The binder covers a largely helical surface of aspartate carbamoyltransferase from Pseudomonas, where aromatic and aliphatic side chains lie among polar and charged ones. Structures and outcomes here are computed, not measured: every effect described rests on how a model rates its predicted interface.

Target sequence: MPFSLAATTHVFTKTAEGGIQQVVAKQPADAAQVQWVRQHLQDIRERFLKGDFSGPAHIHGQDMPGLADLKAAKPGQMAITYKDIEGGAELAFKTSDPALVAALHQWFDAQLSDHGKDAMEGDAHHSEMMNK

Starting minibinder, 78 residues: SMSEAEIEEAIEELISIYKRGQRELFWKRLRRLRKRAKRSGSDNDVLNIAIRRHEEAKAAGDEEATEALREILHIFLQ

Computed backbone of the complex, before any changes:
């Protein structure tokens, strides 16, 4: 099999009230790819806030672990914020509902499994430093 | 591996399906393209061609092609 690399790296960091997803282009000097990573995460945020979790289902053809519980969340139960980071973008997920935190963490674990080498688990302390 | 011509043809097929309003078929064929690209190591090639095609569609005012290409790009950026 050829070893063509995926275009992005994903970092999933679990936090006490939710989690942080960071996506960075592997070629951060490629401005077009960086802008599309940022557009991608902005679009994901907008869809999730409207209760539209169809993107992951389209990718996999079926629901991922934790996603059914996230879909059941009422509007406003999960706060999702976006920001640019070097070479890409970040979504921060926050909720006061412990069941939604657990569901998000399950979904993060499924994402780590699916991406393999193209994803890694972040340290909450490390992610906080990157955000500064 | 997928040639540039094979990628272009697959993207054109997806745009045509999208323009006909066949959304379930669009997603089914897009997943098939993603699986094929992943098996052949062509993910980055598809991404770059889709970015170029998106720029062309936007410059031409082809809103439906622009929308279809946005969805294609989202799948390949996951």
């Amino acid at each position: 099999m050829p070893f063509s690399l995926a275009a992005t790296t994903h970092v999933f960091t679990k936090t006490a009230e939710g989690g942080i997803q960071q996506v960075v282009a592997k070629q951060p000097a490629d401005a077009a790819q960086v802008q599309w990573v940022r557009q991608h995460l902005q679009d994901i945020r907008e869809r999730f806030l409207k209760g539209d979790f169809s993107g992951p289902a389209h990718i996999h053809g079926q629901d991922m672990p934790g996603l059914a519980d996230l879909k059941a969340a009422k509007p406003g139960q999960m706060a999702i914020t976006y920001k640019d980071i070097e070479g890409g973008a970040e979504l921060a997920f926050k909720t006061s509902d412990p069941a939604l935190v657990a569901a998000l963490h399950q979904w993060f674990d499924a994402q780590l499994s699916d991406h393999g080498k193209d994803a890694m688990e972040g340290d909450a302390h490390h992610s906080e430093m990157m955000n500064k | 591996s997928m040639s540039e011509a094979e990628i272009e043809e697959a993207i054109e097929e997806l745009i045509s399906i999208y323009k006909r309003g066949q959304r379930e078929l669009f997603w089914k064929r897009l997943r098939r393209l993603r699986k094929r690209a992943k098996r052949s190591g062509s993910d980055n090639d598809v991404l770059n061609i889709a970015i170029r095609r998106h720029e062309e569609a936007k410059a031409a005012g082809d809103e439906e092609a622009t929308e279809a290409l946005r969805e294609i790009l989202h799948i390949f950026l996951q």

At the start, binder helix 3 lies against target Ala32, Gln33 and Trp36. Helix 4 runs past target Trp36, His40, Asp43, Arg47 and Ile59, while helix 2 reaches target His58 and Ile59. Each variant is compared with its parent, the best design so far.

## Variant 1: positions 40 and 74

The pair p.Ser40Thr + p.His74Asp comes out far behind in the prediction. Binder His74 hydrogen-bonds to target His40 and Asp43. Aspartate keeps the His40 bond and gains a salt bridge to target Arg47, but loses Asp43, whose like charge may repel it. Binder Ser40 only grazes target Met1, and threonine finds no lasting partner. Position 74 is the likelier cause, though it is not isolated.

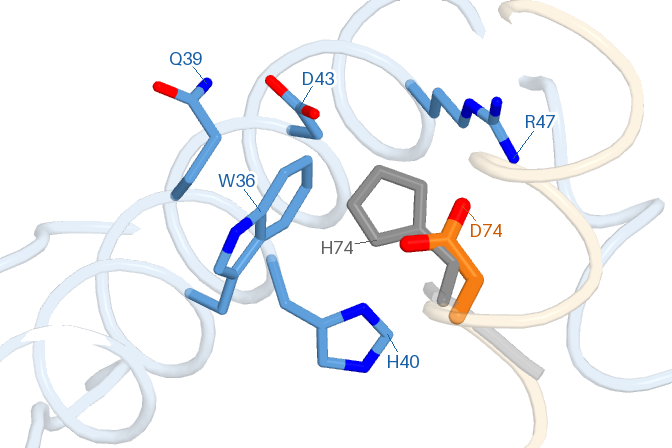
Close-up of p.His74Asp near target His40, Asp43 and Arg47, with the old side chain gray, the new one orange and target residues blue. The close-ups each come from a single predicted structure, whose polar contacts are dashed; the text follows the consensus of the predictions, so the two can differ.

## Variant 2: position 74

For p.His74Tyr, the predicted effect is strongly negative. The larger ring lies against target His40, Ile44, Arg47, Gly55 and Ile59, but gives up histidine's hydrogen bonds and its contact with target Asp43. In this parent, broader packing apparently fails to repay that loss.

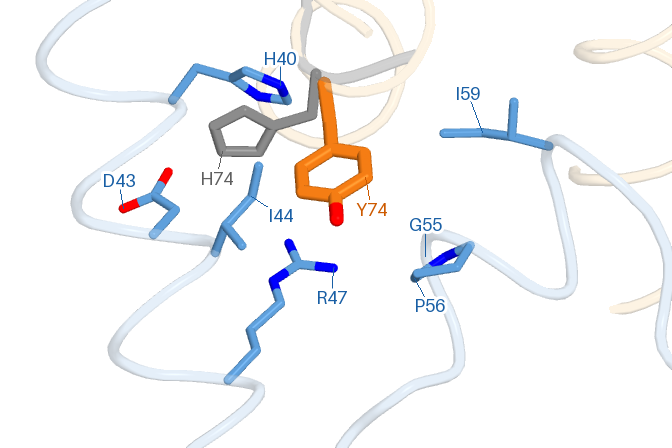
The p.His74Tyr site with target His40, Asp43, Ile44, Arg47, Gly55 and Ile59.

## Variant 3: positions 73 and 77

With p.Leu73Met + p.Leu77Ala, the design falls far behind in the prediction. Both binder leucines rest on target Trp36, and neither replacement does, although Ala77 still meets target His40. The binder shifts, and helix 3 loses its hydrogen bonds to target Gln33. Uncovering the tryptophan's broad hydrophobic ring is a plausible cost, but the mutations cannot be separated.

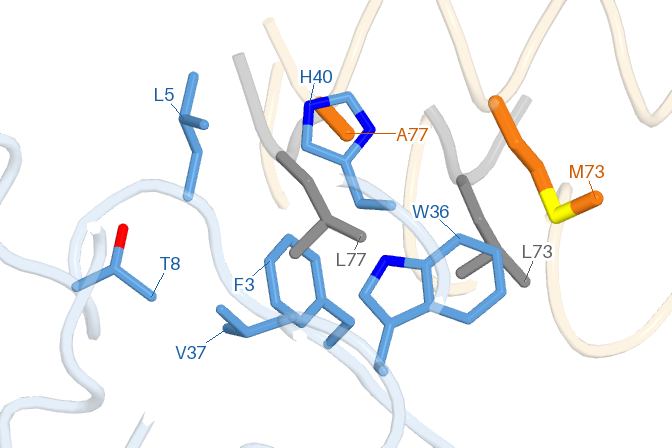
Mutations p.Leu73Met + p.Leu77Ala beside target Trp36, Val37 and His40.

## Variant 4: position 78

Mutation p.Gln78Ser comes out ahead in the prediction. The binder's last residue touches target Ile59 before and after, and neighbouring Leu77 gains contact with target Val37. A shorter side chain may let the end of helix 4 settle more closely, though the contacts offer little evidence. Ser78 is carried forward.

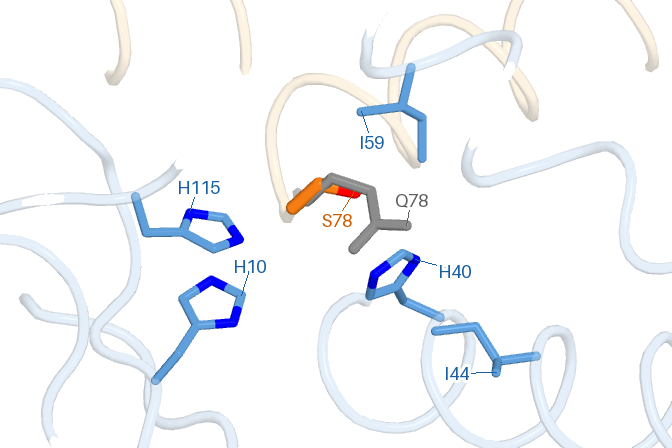
The p.Gln78Ser site with target His40, Ile44 and Ile59.

## Variant 5: positions 74 and 76

The predicted effect of p.His74Tyr + p.Phe76Leu is positive. Binder Tyr74 replaces histidine's hydrogen bonds with packing against target His40, Asp43, Ile44 and Arg47. Binder Phe76 only brushes target Ala7, and leucine has no regular partner. Elsewhere, binder Arg34 gains a salt bridge to target Asp114, and the Leu77 backbone bonds to target His40. Binder Arg31 trades its backbone bond to target His58 for packing there, and leaves Ile59 and Gly61.

The same tyrosine falls far behind in variant 2, so context matters: Leu76, the inherited Ser78 or both may help the ring fit. Both mutations join Ser78 in the new parent.

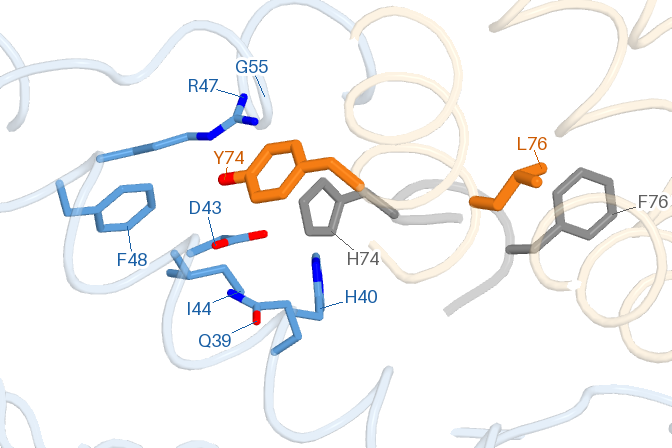
Mutations p.His74Tyr + p.Phe76Leu with target His40, Asp43, Ile44 and Arg47.

## Variant 6: position 75

The prediction puts p.Ile75Arg far behind. Either side chain at this helix 4 position touches target Ile59, so lost contact is not the explanation. Presumably a compact hydrocarbon suits that nonpolar partner better than a flexible, charged chain that gains no salt bridge.

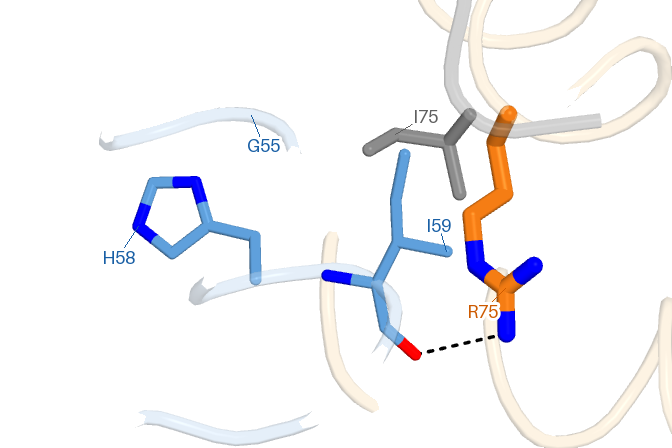
The p.Ile75Arg site with target Gly55, His58 and Ile59.

## Variant 7: position 77

Mutation p.Leu77Tyr has a large negative predicted effect. Tyrosine retains leucine's packing on target Trp36 and His40 and reaches Val37, but the backbone bond to His40 disappears. The binder also moves, pulling its Asn44, Leu47 and Asn48 away from target Gln33. The ring seems too bulky to fit without disturbing helix 3.

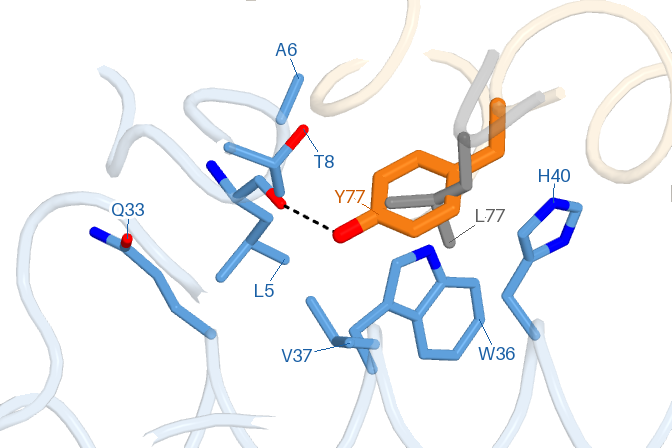
The p.Leu77Tyr site with target Gln33, Trp36, Val37 and His40.

## Variant 8: position 54

With p.His54Asp, the prediction is essentially unchanged. Histidine and aspartate both touch target Trp36 from helix 3. Since a small acid can stand in for a ring, this contact probably depends little on side-chain chemistry. The parent keeps His54.

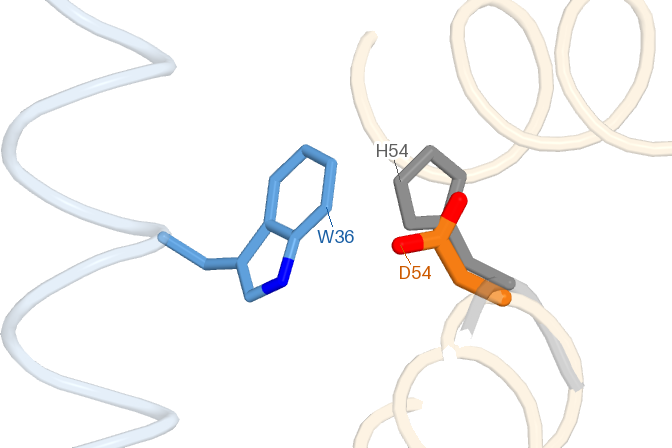
The p.His54Asp site next to target Trp36.

## Variant 9: position 77

The p.Leu77Phe variant comes out behind in the prediction. Phenylalanine preserves leucine's contacts, including the backbone bond to target His40, and adds target Thr8 and Val37. However, binder Leu47 leaves target Gln33. This looks like a milder form of the crowding with tyrosine: touching more residues need not mean fitting better.

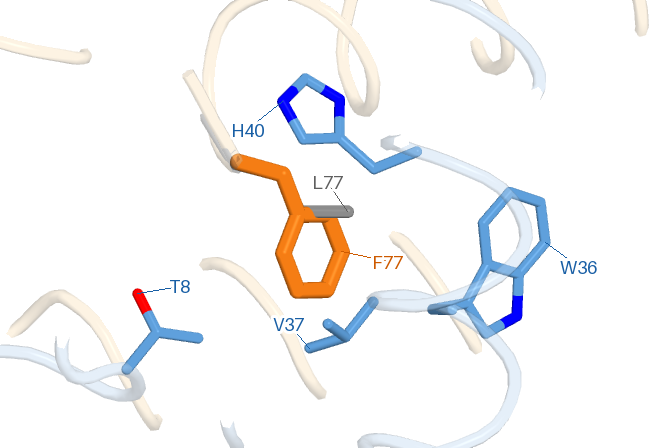
The p.Leu77Phe site with target Thr8, Trp36, Val37 and His40.

## Variant 10: positions 44 and 74

Together, p.Asn44Phe + p.Tyr74Phe have a negative predicted effect. Binder Phe44 packs against target Ala7, Gln27 and Gln33, but cannot form asparagine's hydrogen bond to Gln33. Binder Phe74 keeps the same neighbours as tyrosine. The missing bond is the more visible loss, although removing the tyrosine hydroxyl could also matter.

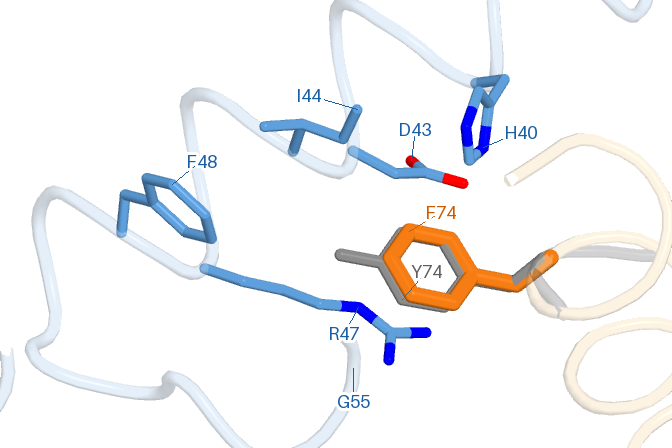
The p.Tyr74Phe site with target His40, Asp43, Ile44 and Arg47.

## Variant 11: position 38

Mutation p.Lys38Arg leaves the design about level in the prediction. On helix 2, lysine touches target Asp114 and hydrogen-bonds to target His115. Arginine instead forms a salt bridge and a backbone hydrogen bond with Asp114. The exchange appears even, and Lys38 stays.

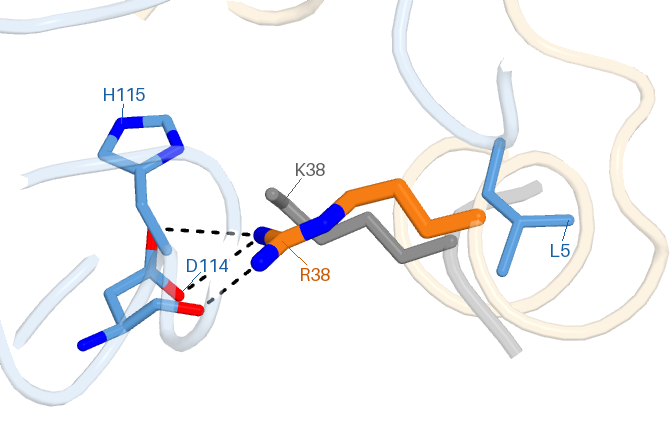
The p.Lys38Arg site with target Asp114 and His115.

## Variant 12: positions 44 and 74

For p.Asn44Leu + p.Tyr74Asp, the predicted effect is strongly negative. Binder Leu44 loses the bond to target Gln33 and lies against target Leu5 and Gln27. Binder Asp74 bonds to target His40 and pairs with Arg47, but sits close to the like charge of target Asp43. Binder Glu71 also loses its own bridge to Arg47, so the new acid may merely displace an existing partner. Either mutation could contribute.

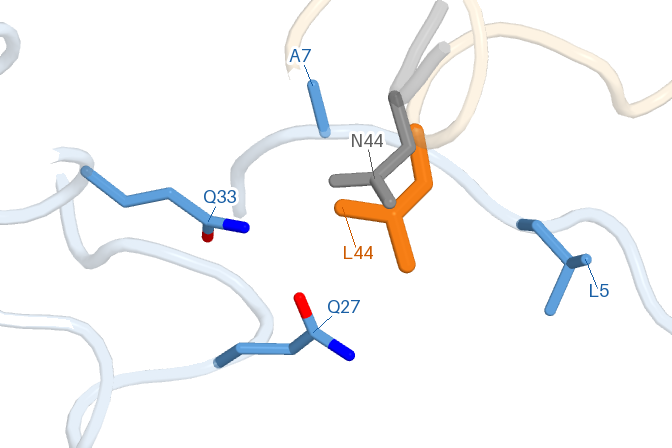
The p.Asn44Leu site with target Leu5, Ala7, Gln27 and Gln33.

## Variant 13: position 39

The predicted effect of p.Arg39Gln is neutral. Binder Arg39 scarcely reaches target Met1, and glutamine makes no persistent contact. A charge at the fringe of the interface seems dispensable, though the parent retains it.

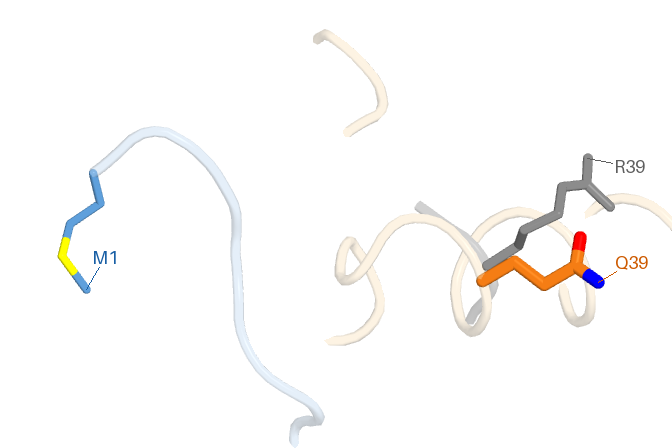
The p.Arg39Gln site near target Met1.

## Variant 14: position 43

Mutation p.Asp43Leu ends up behind in the prediction. The binder's Asp43, on helix 3, packs against target Ala6 and lies near the like charge of target Asp118. Leucine removes that repulsion but only skims target Leu5 and Ala6. Perhaps its hydrophobic surface remains exposed; the contacts do not settle the cause.

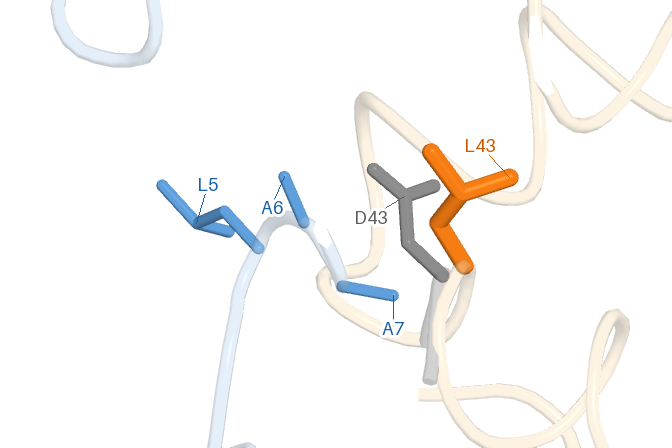
The binder's p.Asp43Leu site with target Leu5, Ala6 and Ala7.

## Variant 15: positions 31 and 51

The combination p.Arg31His + p.Ile51Leu lands far behind in the prediction. Binder His31 hydrogen-bonds to the backbone of target His58, a residue that arginine packs against. Binder Ile51 spans target Ala32, Gln33 and Trp36, whereas leucine keeps only Trp36. The binder repositions, and its Asn44 and Leu47 lose target Gln33. Isoleucine's branching may help seat helix 3, but this pair alone cannot show it.

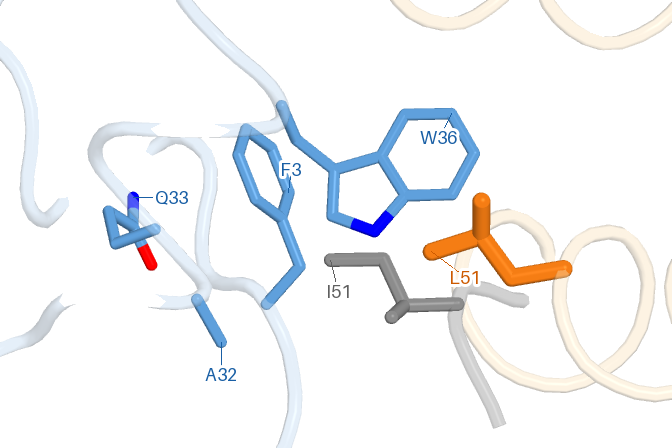
The p.Ile51Leu site with target Ala32, Gln33 and Trp36.

## Variant 16: position 73

With p.Leu73Pro, the predicted effect is large and negative. Proline still touches target Trp36, but it lacks the backbone NH that a helix needs and probably distorts helix 4. Consistent with this, binder Arg70 loses its salt bridge to target Asp43, Tyr74 leaves target Ile44, and Ile51 leaves target Gln33.

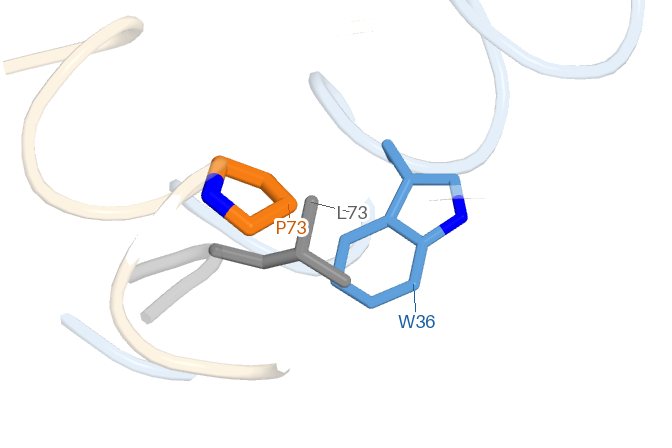
The p.Leu73Pro site beside target Trp36.

## Variant 17: position 31

On its own, p.Arg31His comes out behind in the prediction. Histidine exchanges arginine's packing on target His58 for a bond to its backbone and contact with target Ile59, so the contacts give no clear reason. The loss is smaller than in variant 15, suggesting that p.Ile51Leu adds a cost there.

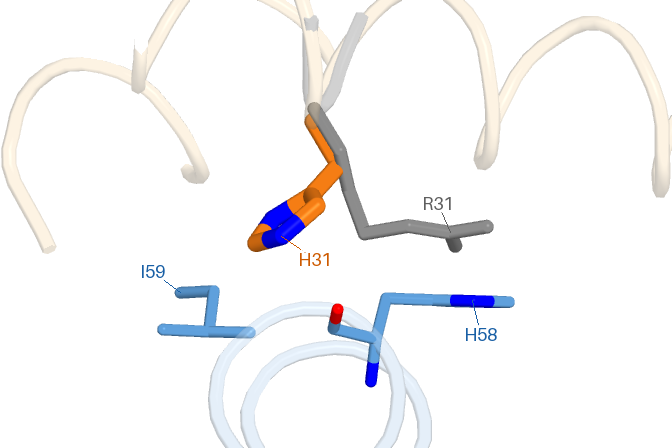
The p.Arg31His site with target His58 and Ile59.

## The final design and its target

The best design is variant 5, carrying p.His74Tyr + p.Phe76Leu + p.Gln78Ser. It comes out far ahead of the start in the prediction, and its interface is modelled with confidence.

Final sequence: SMSEAEIEEAIEELISIYKRGQRELFWKRLRRLRKRAKRSGSDNDVLNIAIRRHEEAKAAGDEEATEALREILYILLS

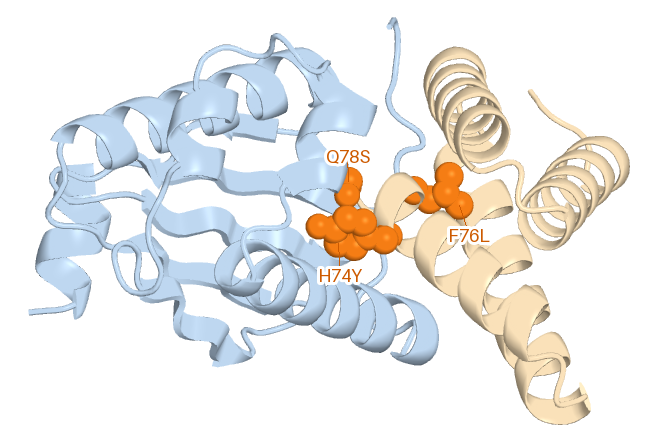
The final complex, with the target pale blue, the binder pale orange and side chains that differ from the start as orange spheres.

The predictions favor aliphatic side chains of the right shape at the centre: binder Ile51, Leu73 and Leu77 around target Trp36, and Ile75 against target Ile59. They also favor keeping helix 3 on target Gln33, through Leu47 and the hydrogen-bonding amides of Asn44 and Asn48. Every variant in which the binder shifts loses contacts there and falls far behind.

Near target His40, the favored arrangement is Tyr74 together with Leu76 and a small Ser78, which hydrogen-bonds to His40 in the final model. Salt bridges border this core, joining binder Arg70 to target Asp43, Glu71 to target Arg47, and Arg34 to target Asp114, although none is tested directly. Binder Arg31 and Asp43 are best retained, while positions 38, 39 and 54 tolerate the replacements tried.

The predictions argue against aromatic rings at binder position 77, arginine at 75 and proline at 73. Less certainly, since these appear only in paired mutations, they also disfavor an acid at 74 and a hydrophobic residue at 44.